# Mutating a minibinder against methylmalonyl-CoA mutase

The target is methylmalonyl-CoA mutase from Actinomycetes, and the sequence used here may be just one domain of the enzyme. The binding site consists of an exposed strand, the helices on either side and nearby loops.

Target sequence: MTRVRPRVLLVELTETPEAARLSRLLRDAGVEVIHAGVLAGAEPILRTAEQEDPDALGVFGGAAPAGLADGLGDVHLFVVGPGNTDDPENPAEPLEALAERLAGGRSHTARIPSDRAR

Starting 67-residue binder: MRRRRIRVIIELIRRGNYYFFRGEIEEDDDGYYYYVVFPKPKSKRGLLINLILAIIEIIRFIRRQRQ

In silico complex, binder last:
Amino acid sequence: MTRVRPRVLLVELTETPEAARLSRLLRDAGVEVIHAGVLAGAEPILRTAEQEDPDALGVFGGAAPAGLADGLGDVHLFVVGPGNTDDPENPAEPLEALAERLAGGRSHTARIPSDRAR
Amino acid sequence: MRRRRIRVIIELIRRGNYYFFRGEIEEDDDGYYYYVVFPKPKSKRGLLINLILAIIEIIRFIRRQRQ
Repeated sequence: MTRVRPRVLLVELTETPEAARLSRLLRDAGVEVIHAGVLAGAEPILRTAEQEDPDALGVFGGAAPAGLADGLGDVHLFVVGPGNTDDPENPAEPLEALAERLAGGRSHTARIPSDRAR
Repeated sequence: MRRRRIRVIIELIRRGNYYFFRGEIEEDDDGYYYYVVFPKPKSKRGLLINLILAIIEIIRFIRRQRQ
């Protein structure tokens, strides 16, 4: 049996509205979402990732803990928040576009960020 | 018609030096998981407190999702 839905693990180092919003966007796009709260340091995060085997892991509310990137292997690590973007306040990709990119880990047809495609 | 019910199932998973309370939240025929992770508790009372805290965190997250 082959899993086709992308799986994304979202880690809130502190409570952030961005994590909840991205979660909703991902689920609406057909992504399996795993949240992790009350985590301190890379080890509990890595153990959670071992349990859930995500395709990508997002860190919210701070910089990725030391050792996390090295321990993830093939899991795509991304960081959301002040440490992830430059000024002025998200000159980078909005959460909607990020959700589409994460949802389309297989193809571009599910990741059209704007316009008339769905 | 669409149902507005939310089902939550919580499972305790013990791995390494951590206890994971894995919430499976099902909402409108879709769902997600929410993990609350604590260091291994020193007592059964500590475990119960962590369970209560995990339930509270899951409920708070569900409310954030619905806004």

The binder's third strand pairs with the target strand around Val33 to Gly37. Its first two strands meet the target helix running from Glu43 to Glu52, while its own helix reaches target Glu12, Glu15 and Arg27.

All structures and outcomes here come from computer prediction, not from measurement. Each trial mutates the best design so far, called the reference, and is compared with it.

## Trial 1: Gly31 to Ile

Binder Gly31, in the third strand, only grazes target Arg27. The variant ranks better and becomes the reference. Ile31 makes no consistent contact with the target, so the interface does not explain the gain. A side chain branched close to the backbone may steady the strand better than flexible glycine.

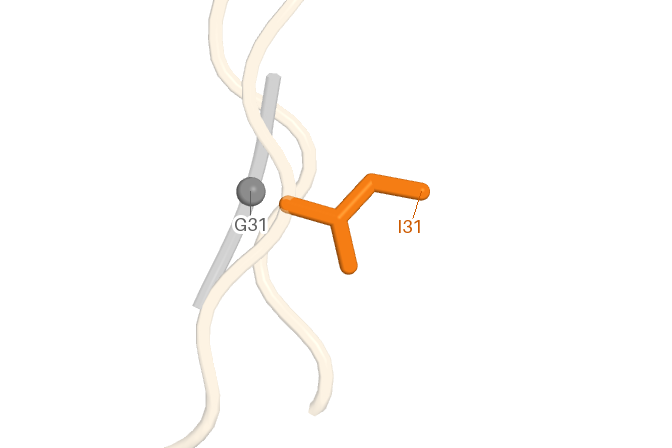
Gly31 to Ile, with the old residue gray and the new one orange; target residues are blue in close-ups, but none is near enough to appear here. Dashes in these pictures mark polar contacts in a single prediction; the text follows the consensus of the predictions, so the two can differ.

## Trial 2: Tyr35 to Val, Arg60 to Lys, Gln65 to Leu

Binder Tyr35 lies against target Ile34, Thr48, Gln51 and Glu52, and hydrogen-bonds to Glu52. On the binder helix, Arg60 forms a salt bridge with target Glu15, and Gln65 hydrogen-bonds to target Arg24 and Arg27.

This combination scores below the reference. Val35 keeps the strand pairing and the Ile34 contact but no longer reaches the target helix. Lys60 loses the salt bridge, and Leu65 retains only the backbone bond to Arg24. Any of these losses could contribute.

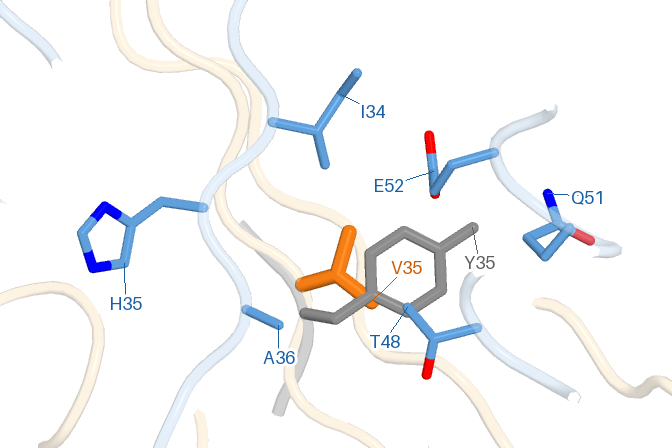
Tyr35 to Val, with target Ile34, Thr48, Gln51 and Glu52.

## Trial 3: Asp30 to Arg, Tyr34 to Ile, Arg64 to Ala

Binder Asp30 forms a salt bridge with target Arg27, Tyr34 rests on target His35 and Gly37, and Arg64 pairs with target Glu12 and Glu15.

The variant ranks far worse, with no reliable predicted placement. Putting a positive charge beside Arg27 and removing one from the glutamates both look unfavorable, though neither can be separated from the loss of the ring.

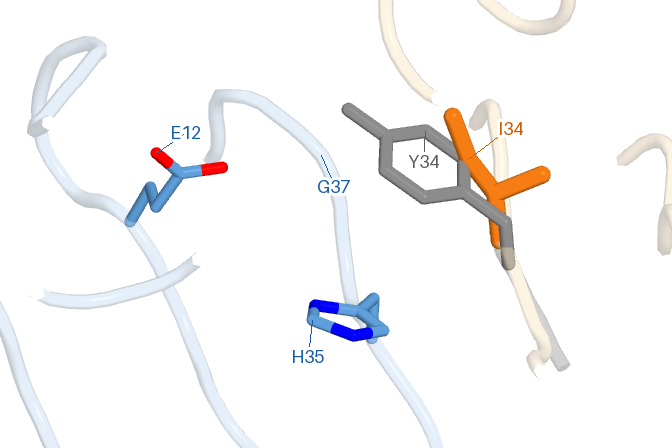
Tyr34 to Ile, with target Glu12, His35 and Gly37.

## Trial 4: Tyr32 to His

Binder Tyr32 leans on target Arg27 and His35. Histidine scores far below it, and the complex becomes uncertain. The smaller, more polar ring may cover too little of this patch in the current background.

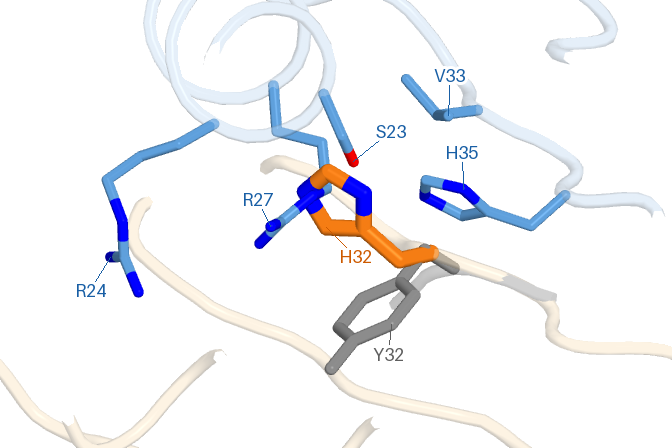
Tyr32 to His, with target Arg27, Val33 and His35.

## Trial 5: Gln65 to Ala

The side chain of binder Gln65 hydrogen-bonds to target Arg27. With alanine the design ranks far worse and has no dependable docked position. Alanine cannot make that bond, which may help anchor the end of the binder helix in this reference.

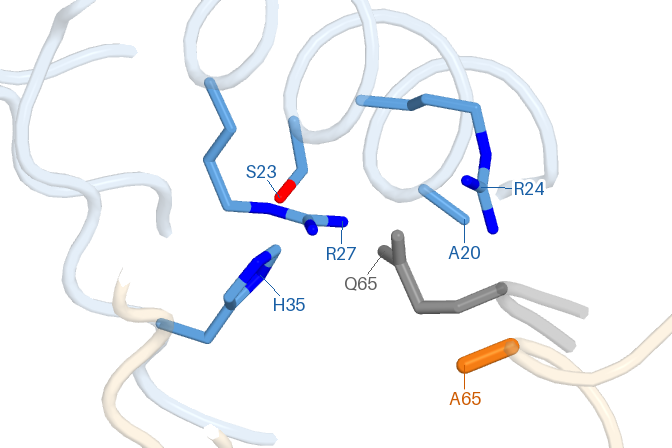
Gln65 to Ala, with target Ala20, Arg24 and Arg27.

## Trial 6: Tyr18 to Gly

Binder Tyr18, in the second strand, covers target Glu43 and Pro44. The mutant falls far below the reference, and its binding mode is unresolved. Aromatic rings stack well on proline, so glycine probably sacrifices useful packing and may also loosen the strand.

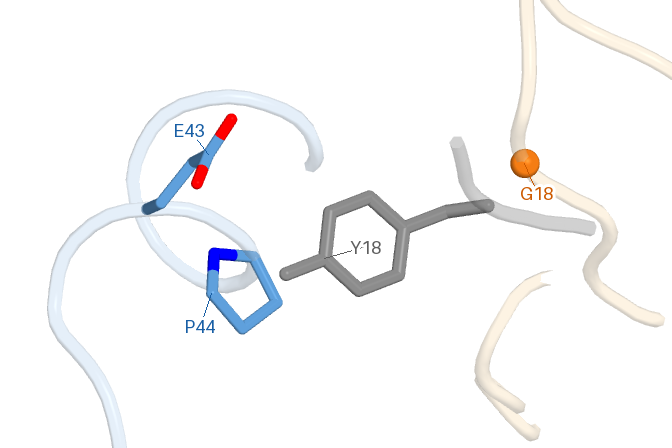
Tyr18 to Gly, with target Glu43 and Pro44.

## Trial 7: Tyr35 to Val

Binder Tyr35, which spans from target Ile34 to Glu52, now changes alone. The result ranks far worse, without a trustworthy model of the complex. Valine's shorter reach may be responsible, but the same mutation cost less in trial 2, suggesting that the rest of the sequence matters.

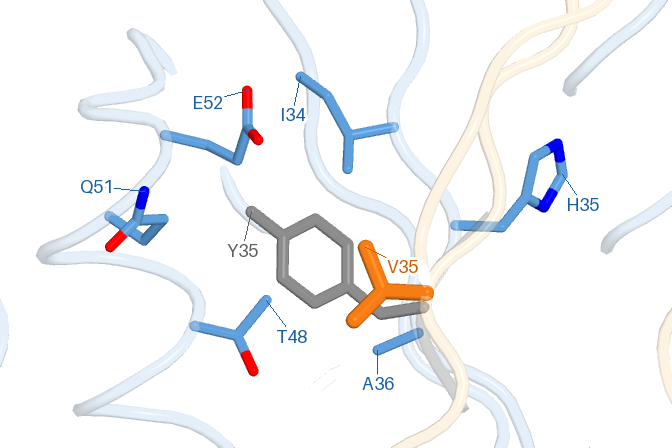
Tyr35 to Val, with target Ile34, Thr48, Gln51 and Glu52.

## Trial 8: Phe20 to Asn, Arg22 to Lys, Tyr34 to Arg

Binder Phe20 lies along target Arg47, Arg22 forms a salt bridge with target Glu52, and Tyr34 contacts target His35 and Gly37.

Together the mutations score far below the reference, leaving the binder's position in doubt. Lysine preserves the charge, but losing two aromatic rings plausibly removes much of the packing.

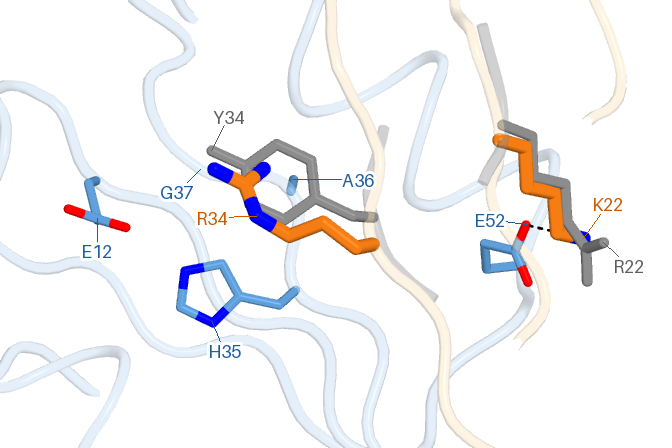
Tyr34 to Arg and Arg22 to Lys, with target Glu12, His35, Gly37 and Glu52.

## Trial 9: Glu26 to Asp, Tyr32 to His, Tyr35 to Val

Binder Glu26 has no lasting target contact. Tyr32 touches target Arg27 and His35, while Tyr35 bridges the target's strand and helix.

The variant ranks far better, and all three mutations enter the reference. Asp26 stays out of the interface, and His32 keeps the Arg27 contact. Val35 preserves the strand pairing and touches target Ile34 and Glu52. Binder Arg15 and Phe20 gain packing against target Gln51, and Tyr18 against target Arg47.

His32 and Val35 each scored far below the reference alone. Shrinking both may let the sheet settle differently, but Asp26 could also contribute, and the contacts do not fully explain the reversal.

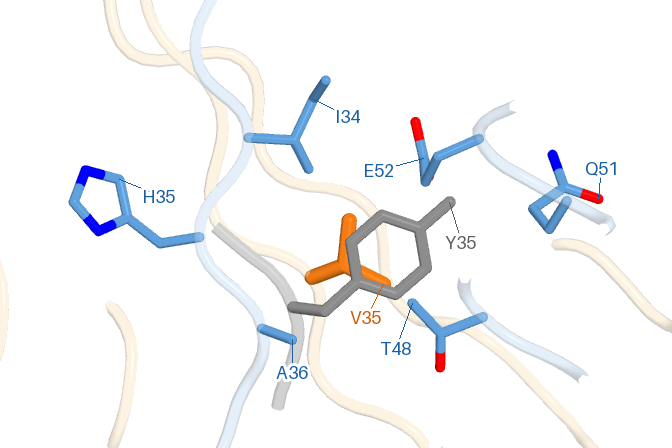
Tyr35 to Val, with target Ile34, Thr48, Gln51 and Glu52.

## Trial 10: Arg15 to Glu, Val35 to Gln, Val37 to Asn

Binder Arg15 contacts target Glu50 and hydrogen-bonds to Gln51. Val35 touches target Ile34 and Glu52, and Val37 meets target Leu39.

This set ranks far worse and yields no convincing complex. Likely causes include a negative charge near Glu50 and polar amides facing hydrophobic target residues.

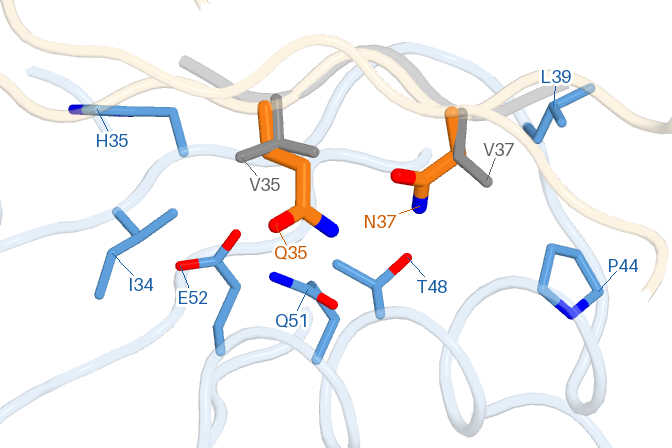
Val35 to Gln and Val37 to Asn, with target Ile34, Leu39 and Glu52.

## Trial 11: Arg22 to Gly, Tyr34 to Phe, Val35 to Ala

Binder Arg22 pairs with target Glu52, while Tyr34 and Val35 lie along the target strand. The design scores far below the reference and cannot be placed with confidence. Losing the salt bridge or the packing on target Ile34 could account for this, so it says little about Phe34 itself.

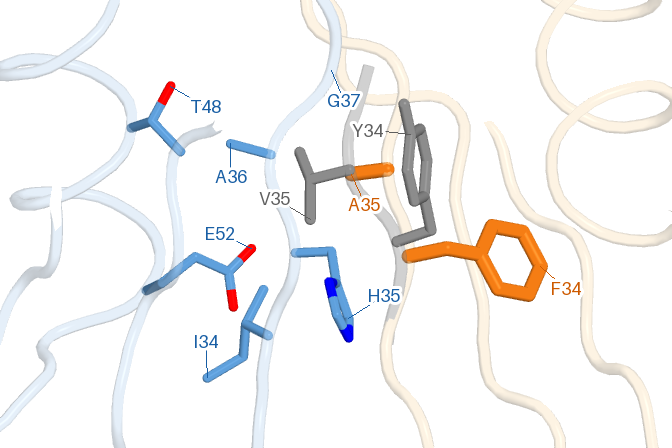
Val35 to Ala and Tyr34 to Phe, with target Ile34, His35, Gly37 and Glu52.

## Trial 12: Val35 to Gln

Binder Val35 sits against target Ile34 and Glu52. Glutamine alone ranks far worse, with no clear binding mode, so it could be enough to explain trial 10. Valine and tyrosine both favor strands and offer a nonpolar surface to Ile34, which flexible, polar glutamine probably does less well.

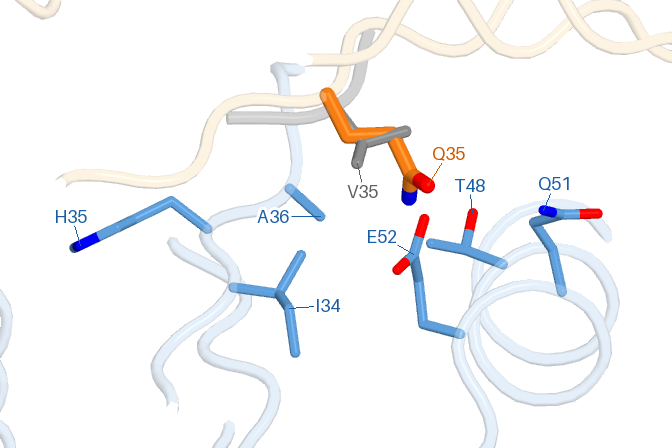
Val35 to Gln, with target Ile34, Thr48 and Glu52.

## Trial 13: Tyr34 to His

Binder Tyr34 extends over target His35 and Gly37. The histidine variant scores below the reference. It still touches His35 but loses Gly37, and binder Arg15 no longer rests on target Gln51. The smaller ring seems to be only a partial substitute.

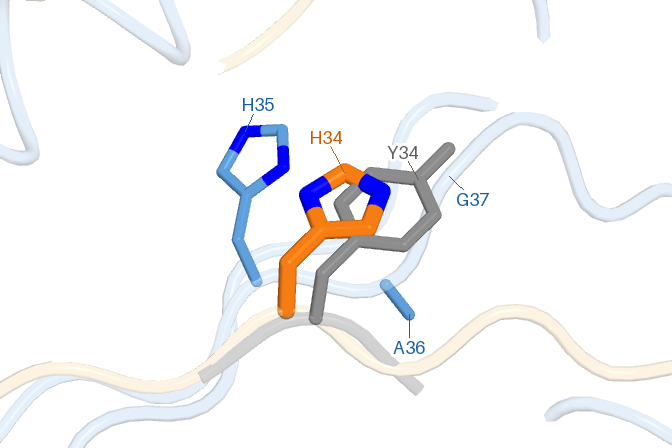
Tyr34 to His, with target His35, Ala36 and Gly37.

## Trial 14: Glu27 to Asp, Tyr34 to Glu, Gln65 to Ile

Binder Glu27 makes no regular target contact, Tyr34 covers target His35 and Gly37, and Gln65 now only brushes target Arg27.

The combination ranks far worse, and its docking is uncertain. Tyr34 has the most contact to lose and is the likeliest cause, although this trial does not isolate it.

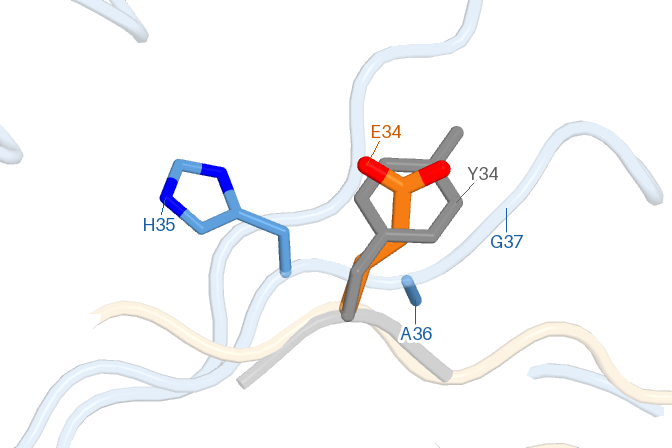
Tyr34 to Glu, with target His35, Ala36 and Gly37.

## Trial 15: Arg15 to His

Binder Arg15 reaches from the first strand to target Glu50 and Gln51. Histidine drops the design far below the reference, with no reliable placement. Shorter and mostly uncharged, it probably cannot reproduce the hydrogen bond to Gln51 or the attraction to Glu50.

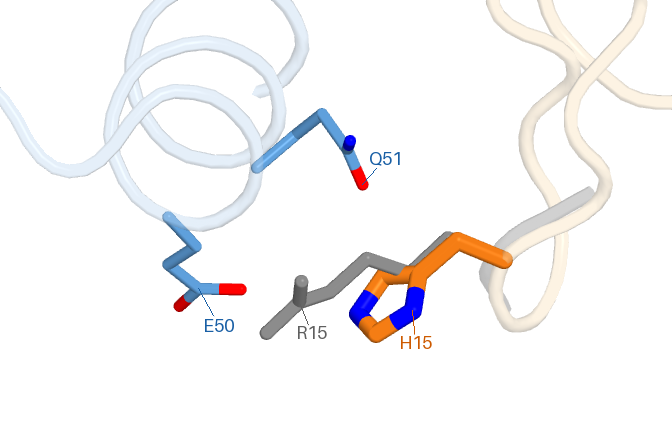
Arg15 to His, with target Glu50 and Gln51.

## Trial 16: Tyr18 to Glu, Arg22 to Tyr, Val36 to Ala

Binder Tyr18 lies on target Glu43, Pro44 and Arg47. Arg22 pairs with target Glu52 and sits near the like-charged target Arg7, while Val36 skims target Gly37.

The variant ranks far worse, and the complex is unresolved. Any relief from Arg7 may be outweighed by losing the salt bridge and replacing a ring with an acid beside Glu43.

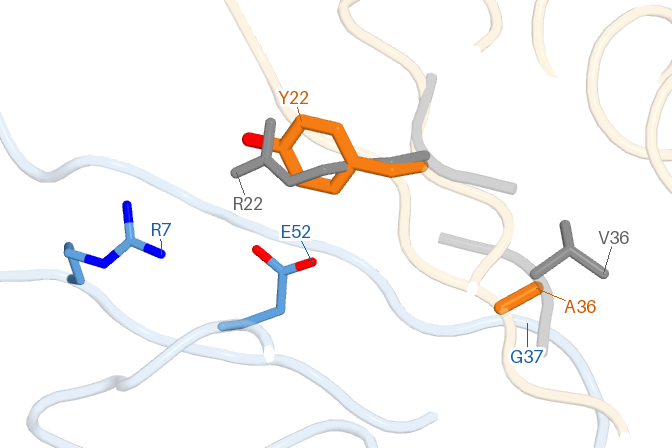
Arg22 to Tyr and Val36 to Ala, with target Arg7, Gly37 and Glu52.

## Trial 17: Tyr34 to Asp

Binder Tyr34, resting on target His35 and Gly37, changes by itself. Aspartate scores far below it and gives no dependable complex. This larger drop than with histidine suggests that the site prefers a broad ring to a short, charged side chain.

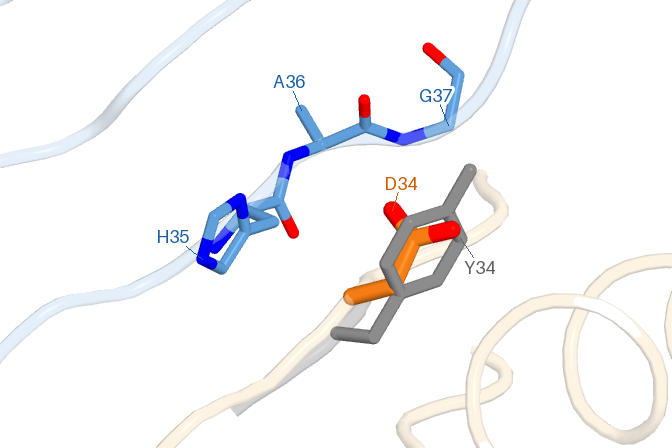
Tyr34 to Asp, with target His35, Ala36 and Gly37.

## Trial 18: Val37 to Pro

Binder Val37 touches target Leu39 at the end of the paired strands. Proline ranks better and is carried forward. It keeps the Leu39 contact, while binder Tyr34 and Glu57 gain hydrogen bonds to the backbone of target Gly37 and Val38, respectively. Its rigidity may hold the strand end in a shape that favors these bonds.

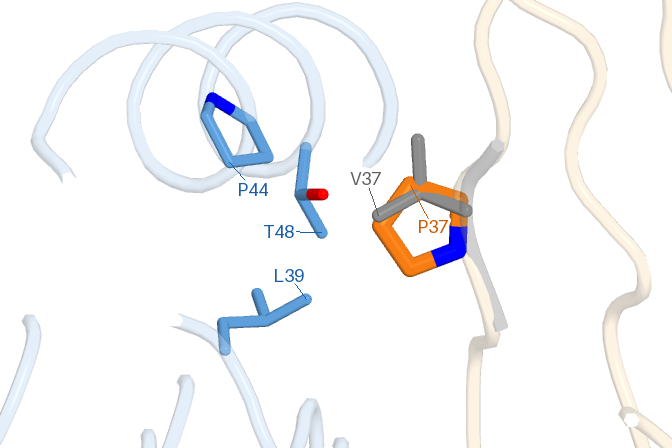
Val37 to Pro, with target Leu39, Pro44 and Thr48.

## The final design

The best design comes from trial 18 and carries Glu26 to Asp, Gly31 to Ile, Tyr32 to His, Tyr35 to Val and Val37 to Pro. It ranks far better than the start, and its interface is predicted with confidence.

Final sequence: MRRRRIRVIIELIRRGNYYFFRGEIDEDDDIHYYVVPFPKPKSKRGLLINLILAIIEIIRFIRRQRQ

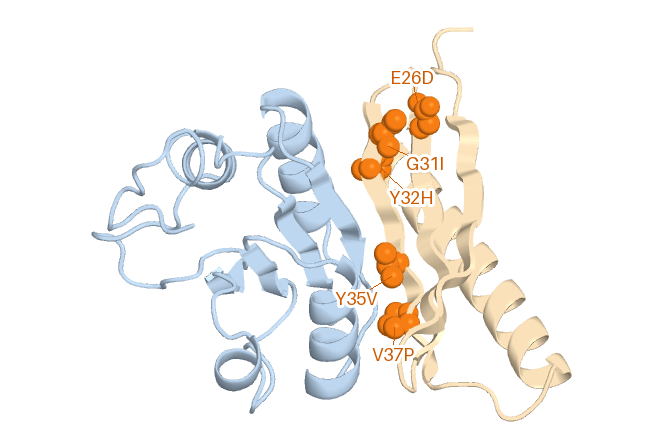
The final complex, with the target pale blue, the binder pale orange and the mutated side chains as orange spheres.

## What this target wants from a binder

The predictions favor a binder strand whose residues 33 and 35 pair with the target's exposed backbone. Along it, they favor tyrosine at 34 over target His35 and Gly37, nonpolar surface at 35 against Ile34, and proline at 37 beside Leu39. His32 and Val35 are favored as a set with Asp26, not singly. Isoleucine is preferred to glycine at 31, despite making no steady contact.

Against the target helix, the modelled interface uses the rings of binder Tyr18 and Phe20 and the long reach of Arg15. Binder Arg22, Arg60 and Arg64 pair with target glutamates, and Asp30 with target Arg27, although these positions were only mutated in combinations.

The predictions argue against shortening binder Arg15, removing the ring at 18, placing histidine or an acid at 34, or using glutamine at 35. Alanine at 65 is also disfavored, at least while Gln65 bonds to target Arg27.